Designing a minibinder against bacterial TsaE

The target was TsaE, a bacterial protein involved in making the tRNA modification threonylcarbamoyladenosine.

Target sequence: MTEKTVHQIKTASAAETEALGKHIAQKLQGGEVLALFGPMGMGKTAFTRGLAAGLGIEAGISSPTFALVHVYDGGRLPLYHFDMYRVEGWDDLSSTGYFDYLEDGGVLVIEWSENIEAALPPEAVYLTFARGTGDDDRIITIEAPSPEIFDSL

Starting binder, 63 residues: MSRIEIIIAEIEEDIERAKRALEEAKESGDIEKAKRRLKAYRYFKKNLKKWKERLEAERAAAQ

The site comprised a helical stretch of the target from Trp90 to Glu103 and a segment from Glu117 to Glu123, faced by two binder helices. All structures and effects came from computational prediction, and none was confirmed by experiment. Each round changed the parent sequence, meaning the best design up to that point.

Round 1. The changes were Arg17Glu in helix 1 and Phe44Tyr in helix 2. Arg17 had grazed the target's Trp90, while Phe44 had packed against Trp90, Phe99 and Ala119. The variant ranked better and became the parent sequence. Glu17 lay against Trp90 and hydrogen-bonded to it, Tyr44 kept the aromatic packing, and the binder's Asp14 also reached Trp90. A carboxylate can accept a hydrogen bond from an indole NH, which may have helped, though neither change was tested alone.

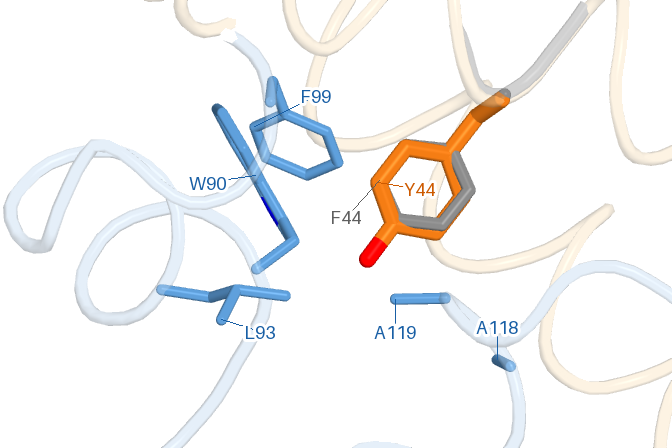
Phe44Tyr near Trp90, Phe99 and Ala119, with the old side chain gray, the new one orange and target residues blue. The close-ups each come from a single predicted structure, whose polar contacts are dashed; the text follows the consensus of the predictions, so the two can differ.

Round 2. Asn47Leu and Ala57Lys altered helix 2, where Asn47 had hydrogen-bonded to the target backbone at Ala118 and Leu120 and Ala57 had brushed Thr2. Predicted affinity decreased sharply, and no reliable complex emerged. Leucine's side chain cannot form hydrogen bonds, making it the likelier cause.

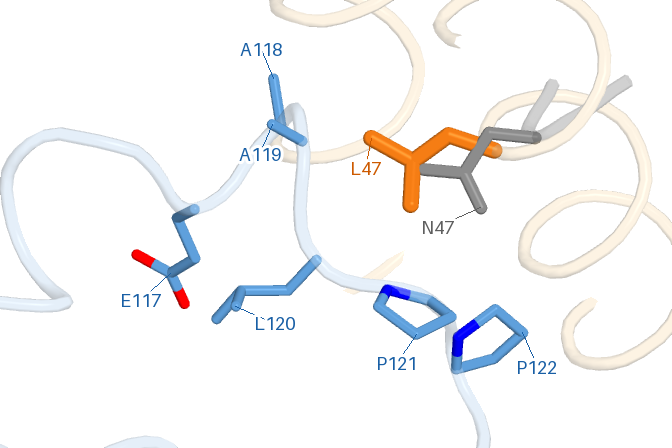
Asn47Leu, overlaid on the parent pose, near target Ala118 and Leu120.

Round 3. Ala57Lys, beside the target's Thr2, was paired with Lys26Thr, at a helix 1 position without lasting target contact. The ranking was essentially unchanged, and the parent stayed. Thr26 remained uninvolved and Lys57 only skimmed Met1 and Thr2. This tolerance of Lys57 pointed further toward Leu47 in round 2.

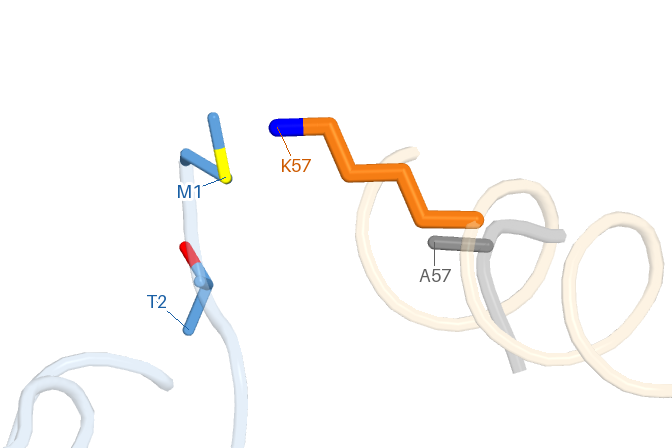
Ala57Lys beside target Met1 and Thr2.

Round 4. Asn47Leu again replaced the partner of the Ala118 and Leu120 backbone, this time alongside Arg54Glu, where the arginine had rested on Pro122. The pair was predicted to weaken binding greatly and gave no dependable pose. Both Leu47 variants had now behaved alike, suggesting that the target backbone needed a polar partner here.

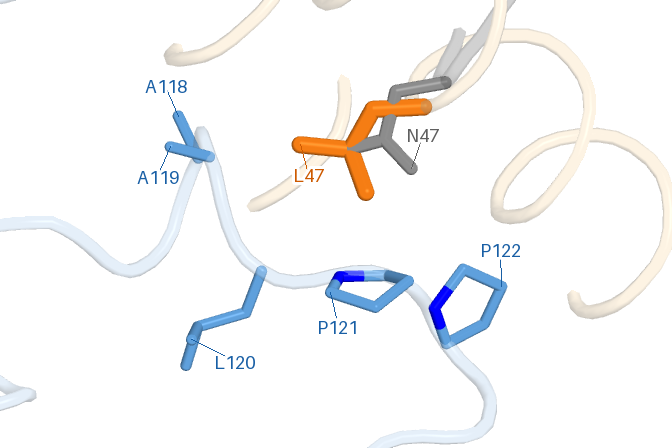
Asn47Leu, superimposed on the parent pose, beside target Ala118 through Pro122.

Round 5. Asp14Phe, Ala40Thr and Tyr43Met were combined. Asp14 had touched the target's Trp90, and Ala40 both Trp90 and Phe99. Tyr43 had packed against Phe99, Leu102 and Ala119 while hydrogen-bonding to the Ala119 backbone. The result was a large predicted loss, with the binder's placement uncertain. Crowding around Trp90 or removal of the tyrosine could each have been responsible.

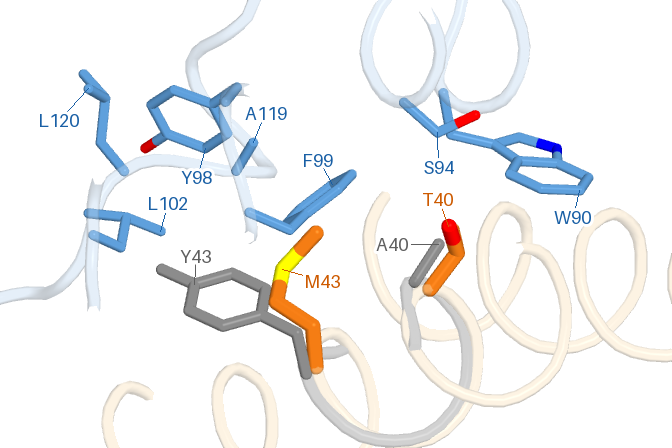
Tyr43Met and Ala40Thr, overlaid on the parent pose, near target Trp90, Phe99, Leu102 and Ala119.

Round 6. The changes were Ile6Arg, Arg54Glu and Ala57Lys. Ile6, in helix 1, had made no stable target contact, Arg54 had lain against Pro122, and Ala57 had grazed Thr2. Predicted affinity increased, and this became the parent sequence. Arg6 formed a salt bridge with the target's Glu117, Glu54 stayed on Pro122, and Lys57 brushed Met1 and Thr2. The salt bridge plausibly helped. So might the charge reversal, since Arg54 had been close to the target's Lys4 in the starting design, but the contributions were not separated.

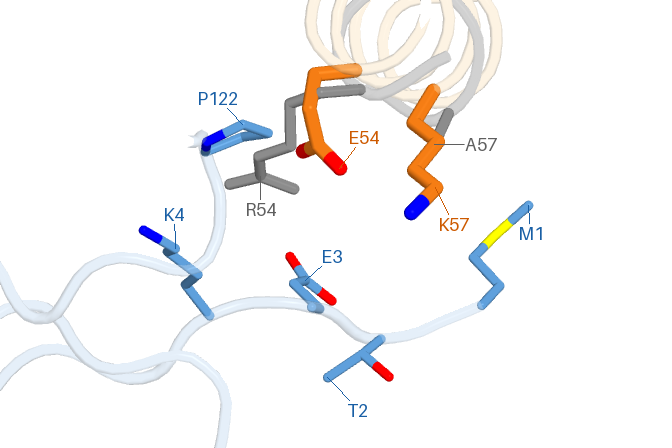
Arg54Glu and Ala57Lys near target Met1, Thr2, Lys4 and Pro122.

Round 7. Ile11Thr, Tyr43Met and Trp51His were tried together. Ile11 had contacted the target's Ala118, and Tyr43 had met Phe99, Leu102 and Ala119. Trp51 had covered Pro121 and Pro122 and hydrogen-bonded to the Leu120 backbone. This variant ranked much worse. Thr11 scarcely reached Ala118, His51 disengaged, and Met43 touched Leu102, Ala119 and Pro121 but lacked the Phe99 contact and the hydrogen bond. The smaller side chains probably left the interface underfilled.

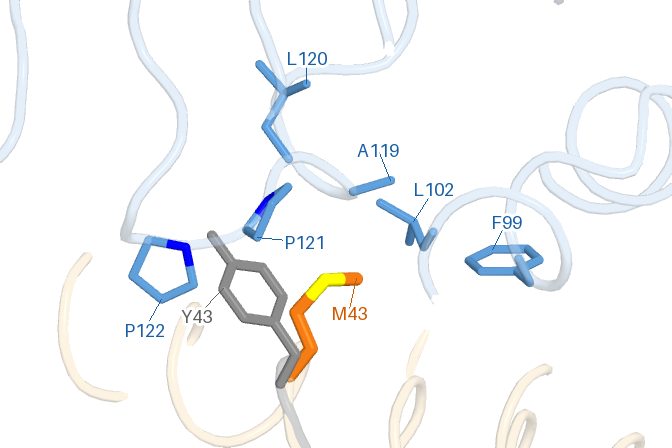
Tyr43Met, with the old binder laid onto the new pose, near target Phe99, Leu102, Ala119 and Pro121.

Round 8. Ala18Phe and Lys57Asn accompanied Tyr43Met. Ala18 had sat against the target's Trp90, Lys57 near Met1 and Thr2, and Tyr43 against Phe99, Leu102 and Ala119. A steep predicted loss followed. Phe18 still touched Trp90 and Asn57 remained marginal, but Met43 lost Ala119. The binder's Ala40 left Trp90, and its Asn47 switched a backbone hydrogen bond from Ala118 to Ala119. The bulky phenylalanine or the missing tyrosine may have shifted the fit.

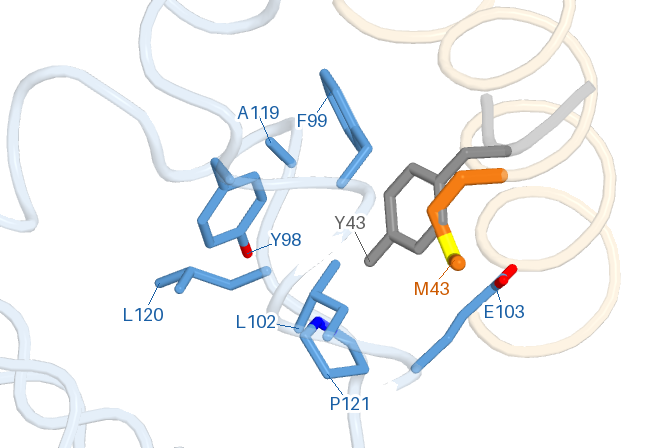
Tyr43Met beside target Phe99, Leu102 and Ala119.

Round 9. Lys39Leu, Lys50Asn and Trp51Val all fell in helix 2. Lys39 had packed against the target's Phe99 and formed salt bridges with Asp100 and Glu103. Lys50 had touched Pro122 and paired with Glu123, and Trp51 had engaged Leu120, Pro121 and Pro122. Predicted affinity decreased steeply, leaving no trustworthy pose. Removing positive charges opposite acidic residues, along with a large ring, probably stripped away too much.

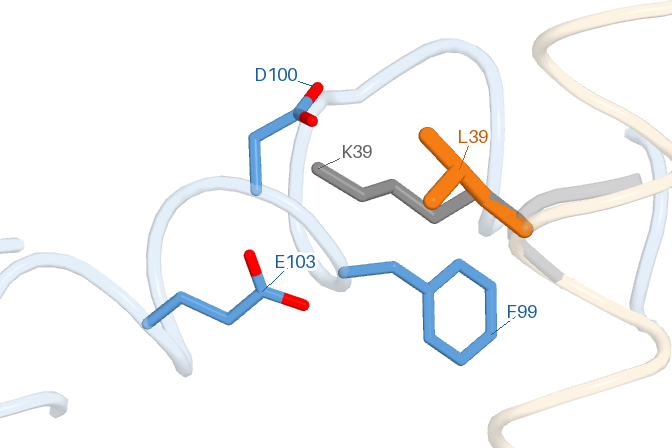
Lys39Leu, overlaid on the parent pose, near target Phe99, Asp100 and Glu103.

Round 10. Glu17Leu, Lys39Tyr and Trp51Ser replaced, respectively, the hydrogen-bond partner of the target's Trp90, the charge facing Asp100 and Glu103, and the ring over Pro121 and Pro122. The design ranked far worse and could not be placed with confidence. Leucine could not hydrogen-bond, tyrosine carried no charge and serine offered little packing surface, so any of them might have contributed.

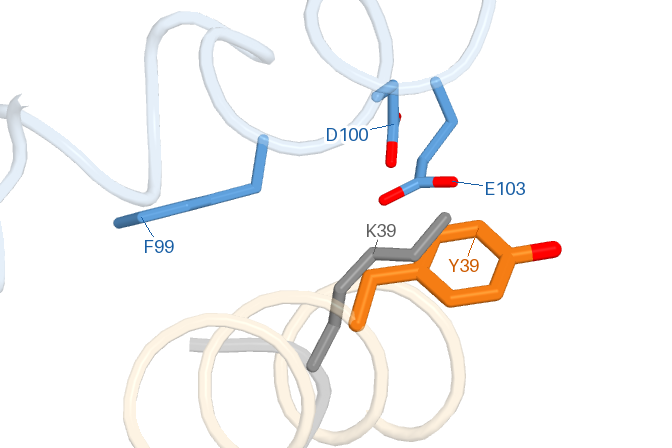
Lys39Tyr near target Phe99, Asp100 and Glu103.

Round 11. Ala18Thr and Glu24Ala changed helix 1, where Ala18 had contacted the target's Trp90 and Glu24 had no consistent partner. Predicted affinity held about level, and the parent was retained. Thr18 kept the Trp90 contact, so a modest increase in size seemed tolerable. The contacts from binder Asp14 to Trp90, Arg36 to Ser94 (packing) and Arg37 to Asp91 disappeared, suggesting that these were not essential.

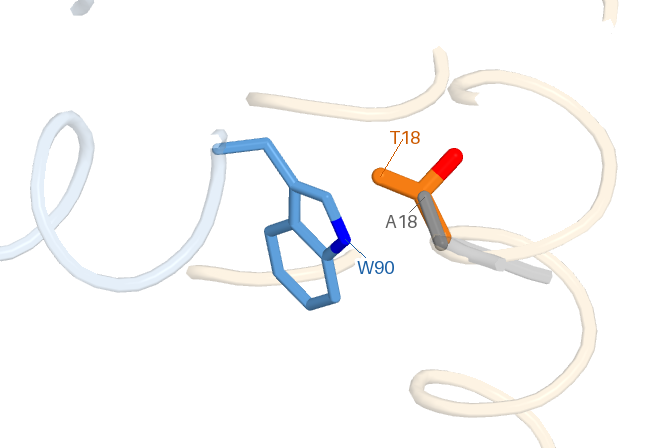
Ala18Thr beside target Trp90.

Round 12. Tyr43Leu and Asn47Trp replaced the residues that had hydrogen-bonded to the target backbone from Ala118 to Leu120, with Tyr43 also packing against Phe99 and Leu102. Together they were predicted to weaken binding substantially. Leu43 retained only Phe99, while Trp47 spread over Phe99, Leu102, Ala119, Pro121 and Pro122. Neither bonded to the backbone, and the added nonpolar contact apparently could not compensate.

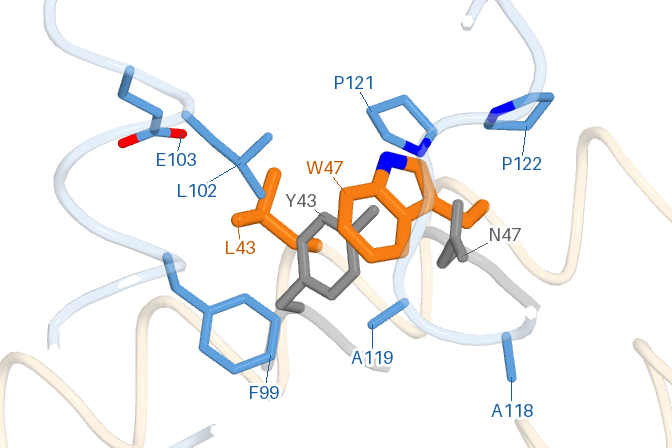
Asn47Trp and Tyr43Leu among target Phe99, Leu102, Ala119, Pro121 and Pro122.

Round 13. The changes were Arg36Ser, Arg37Met and Lys57Tyr. Both helix 2 arginines had formed salt bridges with the target's Asp91. Arg36 had also hydrogen-bonded to its backbone and to Ser94, Arg37 had touched Trp90, and Lys57 had skimmed Met1 and Thr2. The predicted loss was large. Ser36 kept a hydrogen bond to Ser94, Met37 stayed on Trp90, and Tyr57 packed against Met1. Asp91 had lost both partners, a likely cause, although the binder's Lys39 also parted from Glu103.

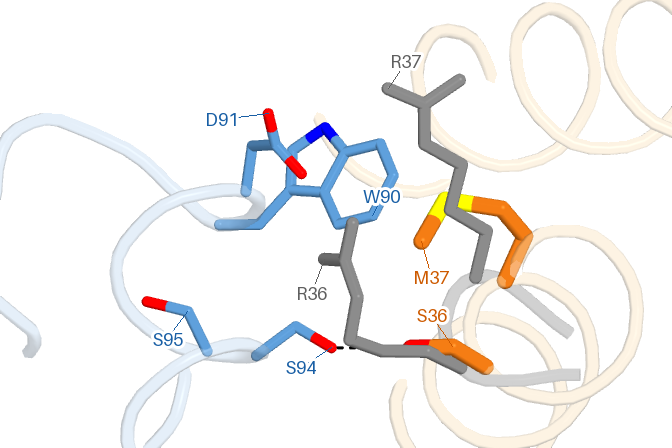
Arg36Ser and Arg37Met near target Trp90, Asp91 and Ser94.

Round 14. Ile11Trp, Glu17Phe and Tyr44Trp introduced larger aromatic side chains. Ile11 had met the target's Ala118, Glu17 had bonded to Trp90, and Tyr44 had fitted among Trp90, Phe99, Ala118 and Ala119. The variant ranked much worse, with no credible pose. The rings may have overfilled the space between the proteins, and Phe17 could not supply the hydrogen bond.

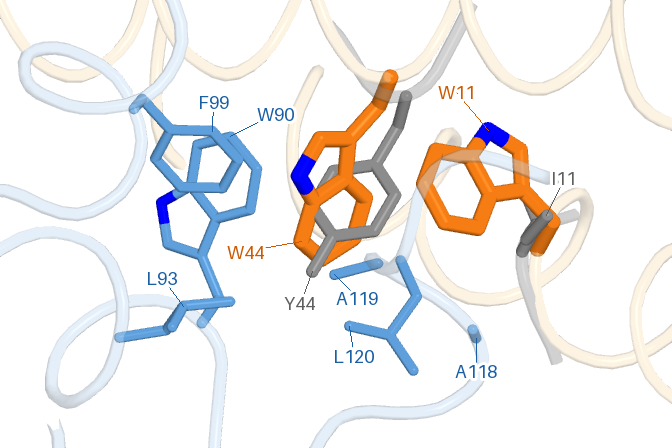
Tyr44Trp and Ile11Trp near target Trp90, Phe99, Ala118 and Ala119.

Round 15. Arg36Gln was combined with Trp51Phe. Arg36 had engaged the target's Asp91 and Ser94, and Trp51 the Leu120 backbone and the adjacent prolines. Predicted affinity decreased markedly. Gln36 only grazed Ser94, while Phe51 still covered Pro121 and Pro122 but had no NH to offer Leu120. The binder's Glu17 also lost its bond to Trp90, and Lys39 its bridge to Glu103. Ring packing without these polar interactions appeared insufficient.

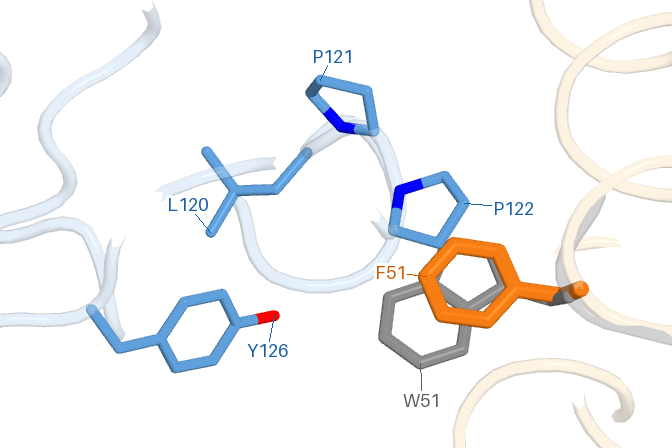
Trp51Phe beside target Leu120, Pro121 and Pro122.

Round 16. Ala18Ile, Tyr43Lys and Lys50Arg were made. Ala18 had touched the target's Trp90, Tyr43 had spanned Phe99, Leu102 and Ala119, and Lys50 had met Pro122 and Glu123. The combination was predicted to weaken binding considerably. Ile18 kept Trp90, and Arg50 kept the salt bridge. Lys43 stayed on Phe99 but gave up Leu102 and Ala119 and paired with Glu103, while the binder's Lys39 lost Phe99 and Glu103. The new lysine probably displaced an existing salt bridge while sacrificing the tyrosine's fit.

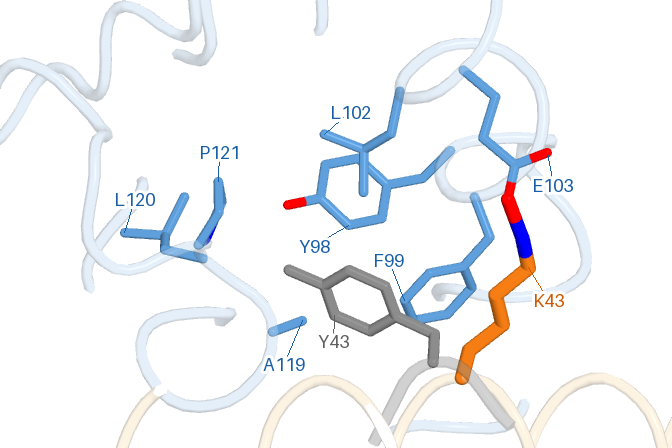
Tyr43Lys near target Phe99, Leu102, Glu103 and Ala119.

The best design was that of round 6, carrying Ile6Arg, Arg17Glu, Phe44Tyr, Arg54Glu and Ala57Lys. It ranked far better than the start, and its interface was predicted with confidence.

Final sequence: MSRIERIIAEIEEDIEEAKRALEEAKESGDIEKAKRRLKAYRYYKKNLKKWKEELEKERAAAQ

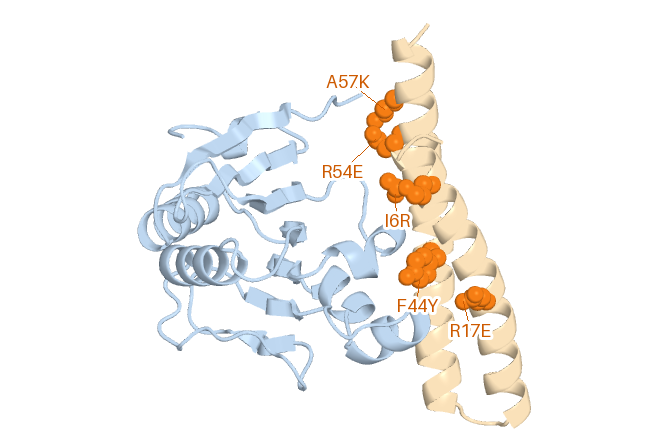
The final complex, with the target pale blue, the binder pale orange and side chains differing from the start as orange spheres.

The predictions favored a binder that combined close packing with hydrogen bonds to the target backbone. Binder Tyr43, Asn47 and Trp51 supplied those bonds along target Ala118 to Leu120, with Tyr43 also covering Phe99 and Leu102, and Trp51 covering Pro121 and Pro122. Every variant replacing one of them ranked far worse, though always with other changes present. Around the target's Trp90, the preferred binder had glutamate at 17, small residues at 18 and 40, and tyrosine at 44.

The target's acidic residues were best met by positive side chains: Arg3 and Arg6 at Glu117, Arg36 and Arg37 at Asp91, Lys39 at Asp100 and Glu103, and Lys50 at Glu123. Binder positions 24, 26 and 57 appeared more tolerant. The predictions argued against trading backbone hydrogen bonds for nonpolar contact, removing the charges facing the acidic residues, or adding bulk around Trp90 and Ala118.